# A nanobody against a Dyadobacter response regulator receiver domain

Target, from a Dyadobacter response regulator receiver domain-containing protein: MKIPPFEVAIVDDNALVRHATRYMLSNNNINIAFEAENGQDCIEKMQQSSQKPDIIVLDMEMPIMTGFQAAVILKKNWPLTKIIAFSGRDDSESIRDILAAGADFFLSKHSEPAAFISLVRSASGLV

Starting nanobody: DVQLVESGGGLVQPGGSLRLSCAASESIRSFSAMAWYRQGPGEQRELVAVIIFFGFTYYADSVKGRFTISRDNAKNMVYLLMSNLRPEDTAVYYCNRDDKPPWGQGTQVTVSS

Folding the sequences together gives this model.
């Protein structure tokens, strides 16, 4: 098994979702760079970090700063960090808008947990 | 505000089963997560089980394999099916969506021989 050195940030306003996501990643030997409670919190942590995460798992449906707003800023300022957009809105128009905002990958909140881990590993790009 | 009301607790013998219910006053379809917590005598409230929107579940090690969390969006209900109960499962059980106040009154589960 190939284990690339990469780290994932978790951005979601719900503490229980963050806990479950942290558990899934840790049980699959994926390191956590940081957790953030909203888009603004994520931006601040990115600004303060000397080592940027390889992947940000970004909830698109957050208060304060939406995932759309955060994705635009993240892609402009840290283009090497991959963004996995996580959304309950999975119609064609919503997905198009999410990708246009700068997300590199999309994951429906209606998909299976195994799809989450598979996508995170794919998004790491082994690059 | 959404009110969450716990019920279904009681006194059971070791090895017994109970199903706890959490009734929500509003639709739970939009909730990102629902969880059960418990607080034993003189103990801190601890997370027992979580269910999030795509069906992923988390269980504390102490209850894994014995407890099952589930949700019924149509009935606005979240359940905790507890089996093979042990005395250390004795606690007041609470449901919550955010790990934040307000907390309900909870439902007492007592496991004793």
């Amino acid at each position: 098994m190939k284990i690339p050195p990469f780290e994932v940030a978790i951005v979601d306003d719900n503490a229980l979702v963050r806990h479950a996501t942290r558990y899934m990643l840790s049980n699959n030997n994926i390191n956590i760079a940081f957790e953030a409670e909203n888009g603004q919190d994520c931006i601040e942590k990115m600004q303060q970090s000397s080592q940027k995460p390889d992947i940000i798992v970004l909830d698109m449906e957050m208060p304060i700063m939406t995932g759309f707003q955060a994705a635009v800023i993240l892609k402009k300022n840290w283009p090497l960090t991959k963004i996995i957009a996580f959304s309950g809105r999975d119609d064609s128009e919503s997905i198009r808008d999410i990708l246009a905002a700068g997300a590199d990958f999309f994951l429906s909140k209606h998909s299976e947990p195994a799809a989450f881990i598979s996508l995170v590993r794919s998004a790491s790009g082994l690059v | 505000d959404v009110q969450l009301v716990e019920s279904g607790g009681g006194l059971v013998q070791p090895g017994g089963s109970l199903r706890l219910s959490c009734a929500a006053s509003e639709s739970i379809r939009s909730f990102s997560a629902m969880a059960w917590y418990r607080q034993g005598p003189g103990e801190q409230r601890e997370l027992v089980a979580v269910i999030i929107f795509f069906g992923f579940t988390y269980y504390a090690d102490s209850v894994k394999g014995r407890f099952t969390i589930s949700r019924d969006n149509a009935k606005n209900m979240v359940y905790l099916l507890m089996s093979n109960l042990r005395p250390e499962d004795t606690a007041v059980y609470y449901c919550n969506r955010d790990d934040k106040p307000p907390w309900g009154q909870g439902t007492q589960v007592t496991v004793s021989s």

Residues were numbered sequentially along each chain, not by an antibody scheme. Structures and the effect of every edit were predicted by computer, not measured.

The site comprised a target helix bearing Leu16, Val17, His19, Ala20, Tyr23 and Met24, the neighbouring Phe86, and the stretch from Lys109 to Pro113. The binder covered it mainly with CDR2, through Ile52, Phe53, Phe54, Phe56 and Tyr58. Each mutant was compared with its parent, the best design up to that point.

## CDR1 and the CDR2 phenylalanines

Ser32Val with Met34Val loosened the binder's predicted hold. The parent's Ser32 had only grazed target Asn14, Val17 and Lys109, and Met34 had no consistent contact. The mutant could not be placed reliably, leaving the cause unclear.

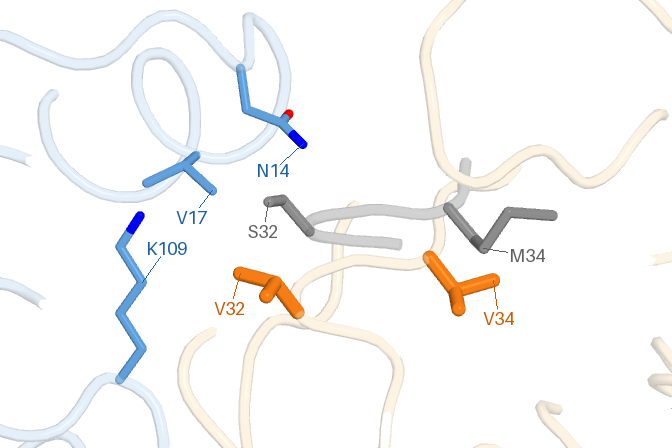
Ser32Val and Met34Val near target Asn14, Val17 and Lys109, with old side chains gray, new ones orange and target residues blue. Each close-up shows one of several predicted models, with close polar atoms joined by dashes; the text goes by what most predictions agree on, which may be fewer bonds.

Phe54Ser was predicted to give an equivalent binder. Packing on target Met24, Phe86, Lys109 and Ser111 to Pro113 gave way to a hydrogen bond with the target's Ser111 backbone. The ring therefore seemed dispensable despite its broad contact. The edit was not kept.

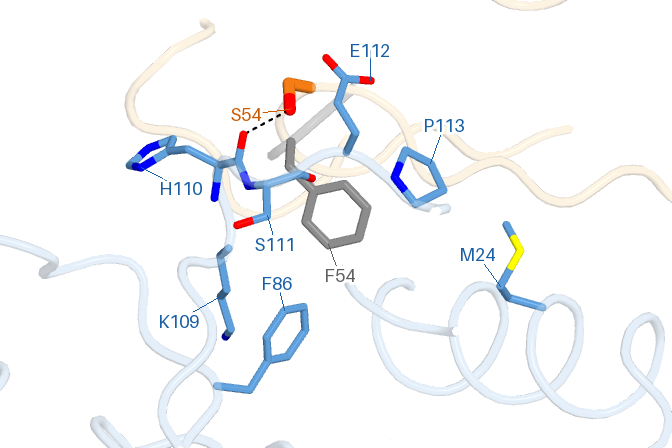
Phe54Ser with target Met24, Phe86 and Lys109 to Pro113.

For Phe53Tyr with Asp98His, expected binding was on par with the parent's. Tyr53 still met target Phe86 and Lys109 and added hydrogen bonds to target Thr21, while His98 remained peripheral. Lost packing on target Leu16 and His19 may have offset the gains, and the parent stayed.

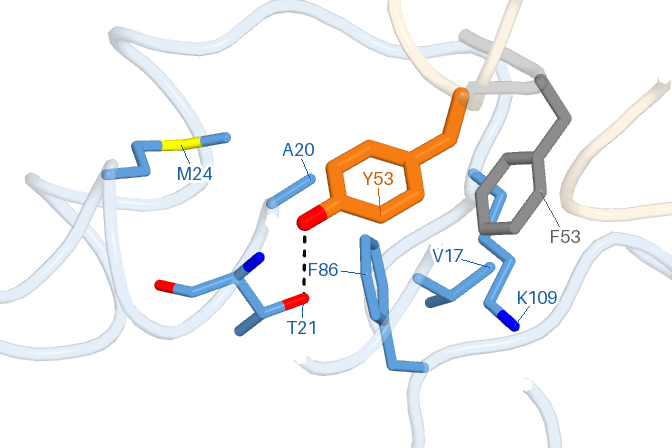
Phe53Tyr with target Val17, Thr21, Met24, Phe86 and Lys109.

The mutant bearing Ala33Met and Phe53Tyr was predicted to engage less tightly than the parent. Tyr53 again bonded to target Thr21, and Met33 lay against target Leu16 as alanine had. Crowding by methionine was plausible, though it was not tested alone.

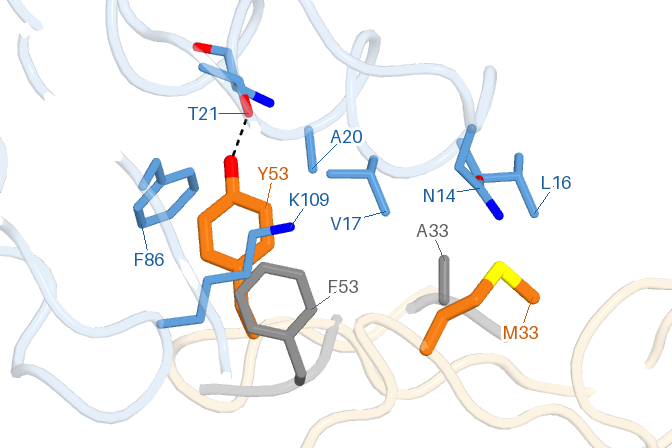
Phe53Tyr and Ala33Met with target Leu16, Val17, Thr21, Phe86 and Lys109.

Phe54Asn with Asp99Gly tightened the predicted hold, and this mutant became the parent. Asn54 only skimmed the surface the ring had covered, while binder Phe56 gained target Thr21 and Phe116. Gly99 removed a charge near the hydrophobic target Leu16. Either change could have helped.

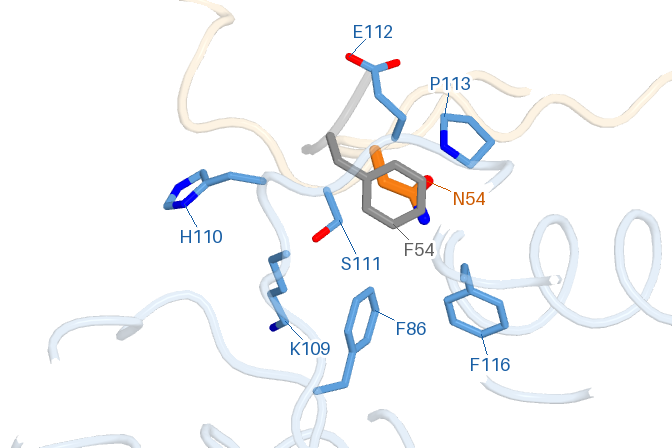
Phe54Asn with target Phe86, Lys109 to Pro113 and Phe116.

## The edges and centre of the CDR2 contact

Arg29Ser with Ser32Asn yielded an equivalent binder in the prediction and was not retained. Neither residue at position 29 held a steady contact, and Asn32, like serine, only brushed target Asn14 and Val17, now also reaching Lys109.

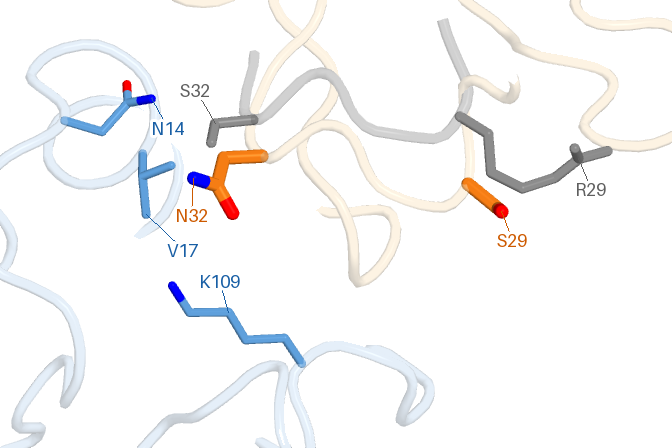
Ser32Asn and Arg29Ser, shown with target Asn14, Val17 and Lys109.

For Gly55Ala with Thr57Asp, expected binding was far weaker than the parent's. Both positions had only marginal contact before and after, but binder Phe53 lost target Val17 and Phe86, and binder Phe56 lost Thr21. Glycine permits backbone angles that other residues resist, so its loss may have distorted the CDR2 turn; the new charge was another possible cause.

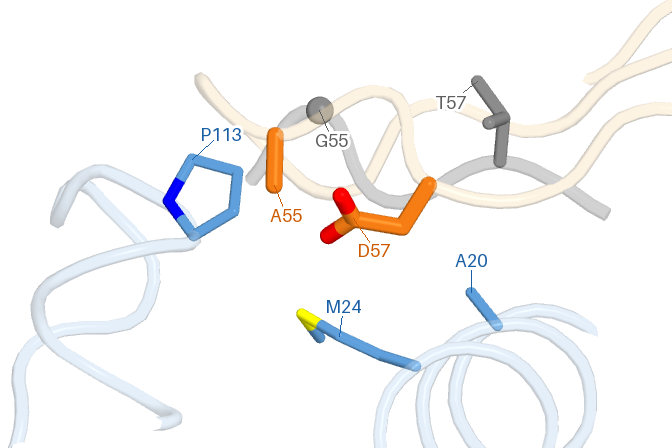
Thr57Asp and Gly55Ala with target Ala20, Met24 and Pro113.

The binder bearing Ile52Thr and Phe53Arg was predicted to engage more tightly and became the parent. Thr52 kept target Val17 but released Ala20. Arg53 gave up target Val17 and Phe86 and lay against Lys109 despite their like charges. Binder Asn54 now packed on target Phe86 and Lys109, suggesting that the pair let the loop settle better.

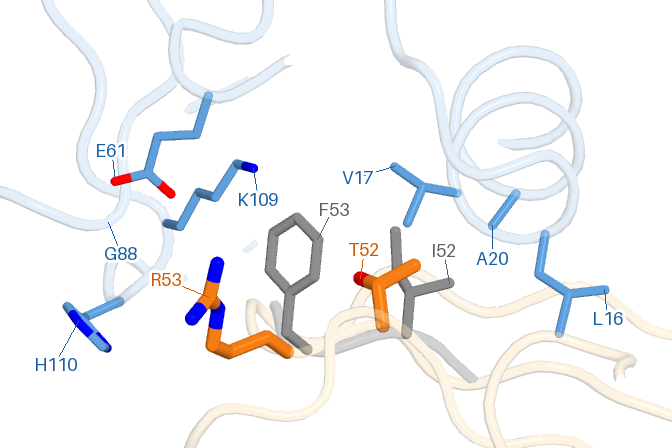
Phe53Arg and Ile52Thr with target Val17, Ala20, Lys109 and His110.

Arg53Gly with Asp98Glu left the predicted hold looser. Gly53 had no side chain to rest on target Lys109, and the longer Glu98 lost the hydrogen bond that aspartate made to target Asn14. Either loss could have accounted for the decline.

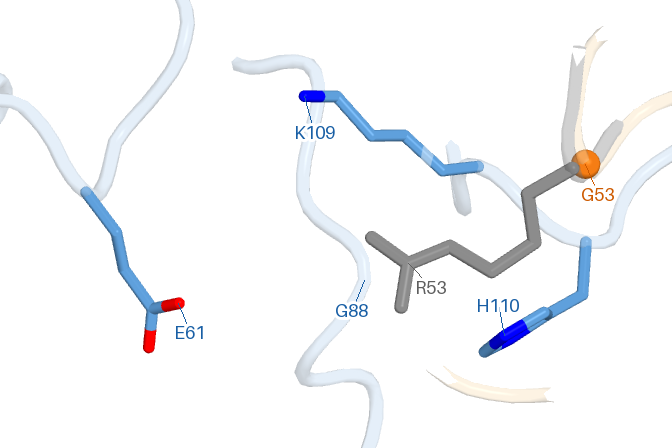
Arg53Gly with target Gly88, Lys109 and His110.

Ser32Arg with Phe56Tyr produced a severely impaired binder in the prediction. Arg32 replaced a light contact with salt bridges to target Asp12, Asp13 and Asp59, but approached the positive Lys109. Tyr56 lost target Ala20 and Thr21 and met Phe86. Repulsion, or a hydroxyl in a largely nonpolar pocket, may have outweighed the salt bridges.

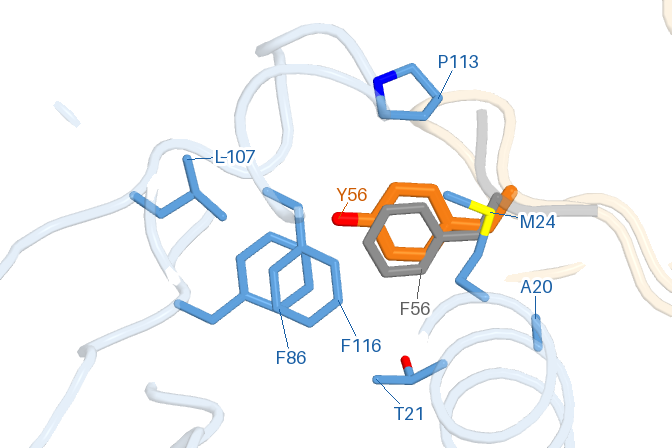
Phe56Tyr with target Ala20, Thr21, Met24, Phe86, Pro113 and Phe116.

## CDR1 and the contacts along the target helix

For Ser32Asn alone, expected binding was stronger than the parent's, and the edit was carried forward. Asn32 still only grazed target Asn14, Val17 and Lys109, but binder Arg53 gained a hydrogen bond to target His110. The benefit thus appeared indirect. The same edit had made no difference when paired with Arg29Ser in a parent lacking Arg53.

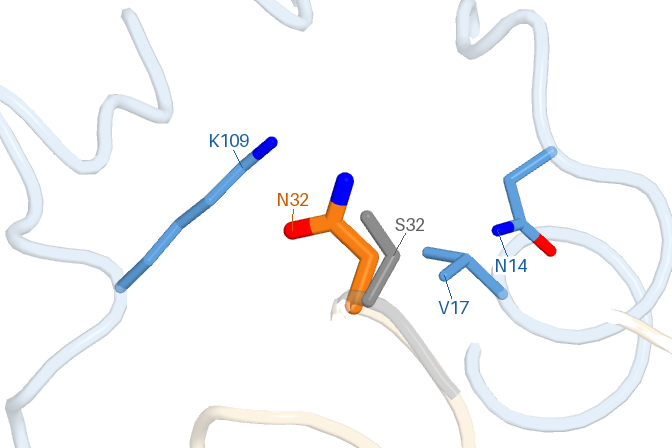
Ser32Asn with target Asn14, Val17 and Lys109.

The mutant bearing Arg29Ser and Phe56Met was predicted to engage about as tightly as the parent, which was retained. Ser29 lost arginine's contact with target His110. Met56 released target Ala20 but kept Thr21, Met24, Pro113 and Phe116, suggesting that a flexible hydrophobic chain could stand in for the ring.

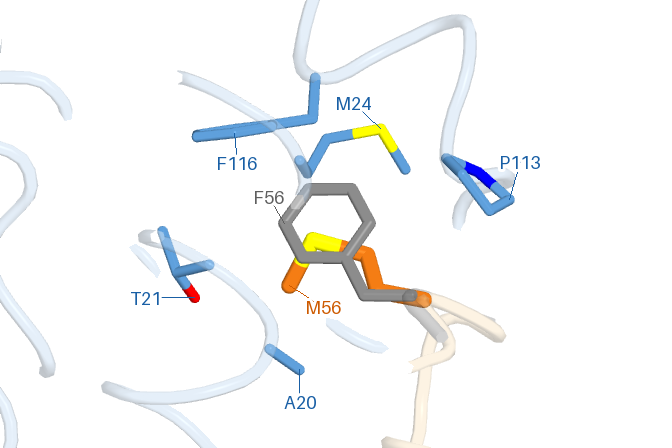
Phe56Met with target Ala20, Thr21, Met24, Pro113 and Phe116.

Asn32Met with Tyr58Trp left the predicted hold much looser. Met32 was as marginal a contact as asparagine. Trp58 still covered target His19, Ala20 and Tyr23 but lacked tyrosine's hydrogen bond to His19, and binder Asn54 lost target Phe86. Added bulk at either position may have shifted the fit.

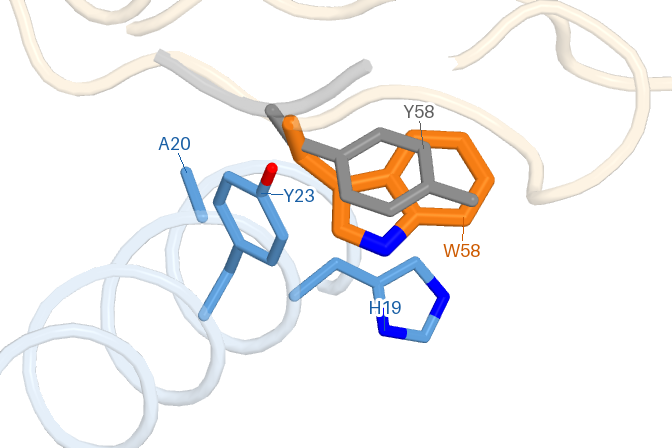
Tyr58Trp with target His19, Ala20 and Tyr23.

Thr52Arg with Arg53Gln gave a greatly impaired binder by prediction, with no dependable placement on the target. The parent's Thr52 had rested on target Val17, and Arg53 on Lys109 and His110. A long, charged residue probably suited the Val17 surface poorly, but the edits were not separated.

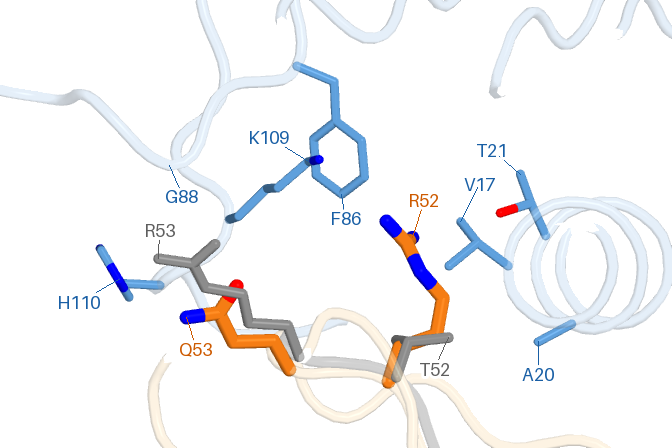
Thr52Arg and Arg53Gln, laid onto the parent's pose, with target Val17, Ala20, Lys109 and His110.

For Gly55Tyr with Phe56Gln, expected binding was weaker than the parent's. Tyr55 packed on target Pro113, which glycine had only skimmed. Gln56 hydrogen-bonded to target Thr21 but lost Ala20 and Phe116. These gains apparently did not make up for losing the glycine, the hydrophobic ring, or both.

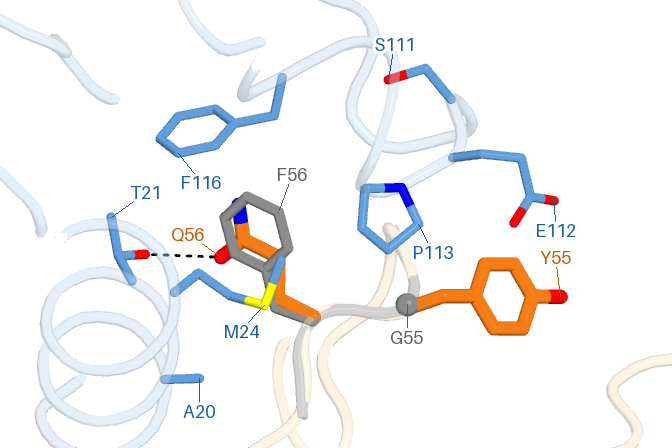
Phe56Gln and Gly55Tyr with target Ala20, Thr21, Met24, Pro113 and Phe116.

## CDR3 and the margins of the site

The binder bearing Gly99Ser was predicted to engage less tightly than the parent. Both residues had only slight contact with target Leu16, although binder Tyr58 lost its hydrogen bond to target His19. Local contacts offered no explanation; CDR3 may have benefited from glycine's backbone freedom.

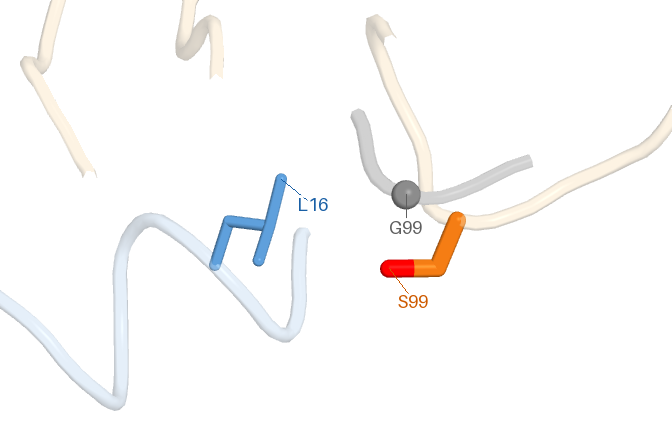
Gly99Ser with target Leu16.

Thr57Met left the predicted hold as it was and was not adopted. Threonine had grazed target Ala20, Tyr23 and Met24, and methionine grazed only Tyr23. Binder Tyr58 again lost its bond to target His19, so that loss alone seemed insufficient to explain the earlier declines.

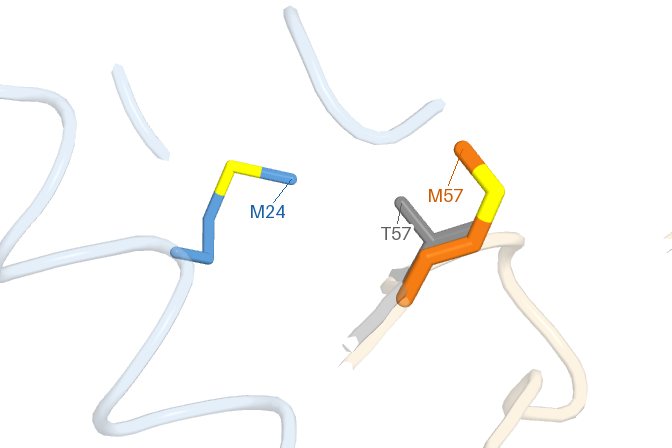
Thr57Met with target Met24.

Arg29Leu with Arg53Tyr was predicted to give a severely impaired binder. Tyr53 stayed on target Lys109, but both edited positions lost target His110, including the hydrogen bond from Arg53. Since Arg29 had been replaceable before, position 53 was the likelier cause.

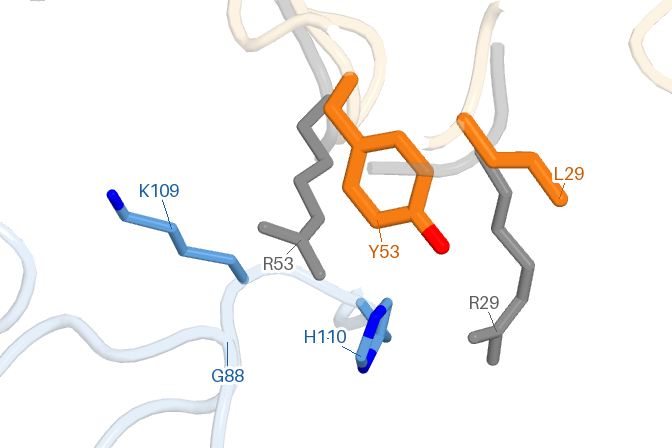
Arg53Tyr and Arg29Leu with target Gly88, Lys109 and His110.

## The binder and its site

The best design carried Ser32Asn, Ile52Thr, Phe53Arg, Phe54Asn and Asp99Gly. It was predicted to bind far better than the starting nanobody, with moderate confidence in the modelled interface.

Final nanobody: DVQLVESGGGLVQPGGSLRLSCAASESIRSFNAMAWYRQGPGEQRELVAVITRNGFTYYADSVKGRFTISRDNAKNMVYLLMSNLRPEDTAVYYCNRDGKPPWGQGTQVTVSS

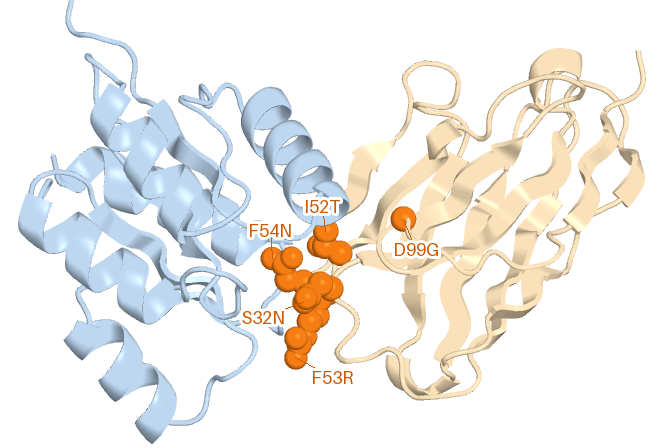
The final complex, with the target pale blue, the binder pale orange and side chains that differ from the start as orange spheres.

The predictions favored hydrophobic cover on the target helix and polar residues along its Lys109 loop. Binder position 56 suited phenylalanine or methionine against target Thr21, Met24, Pro113 and Phe116. Binder Tyr58 covered target His19, Ala20 and Tyr23; Ala33, Leu47 and Val50 enclosed target Leu16; and a compact Thr52 met target Val17. At the loop, the favored binder residues were Arg53 against target Lys109 and His110, and Asn54, which made a backbone hydrogen bond with Lys109. Around this core, the predictions favored binder Asn32, glycine at 55 and 99, and Asp98 bonded to target Asn14.

Serine at binder position 99 was disfavored on its own. Other changes to avoid were inferred from paired edits and so were less certain: bulky residues at 32, 33, 52 or 58, polar groups at 56, aspartate at 57, and replacing Gly55 or the final design's Arg53. New salt bridges or hydrogen bonds did not by themselves ensure stronger predicted binding.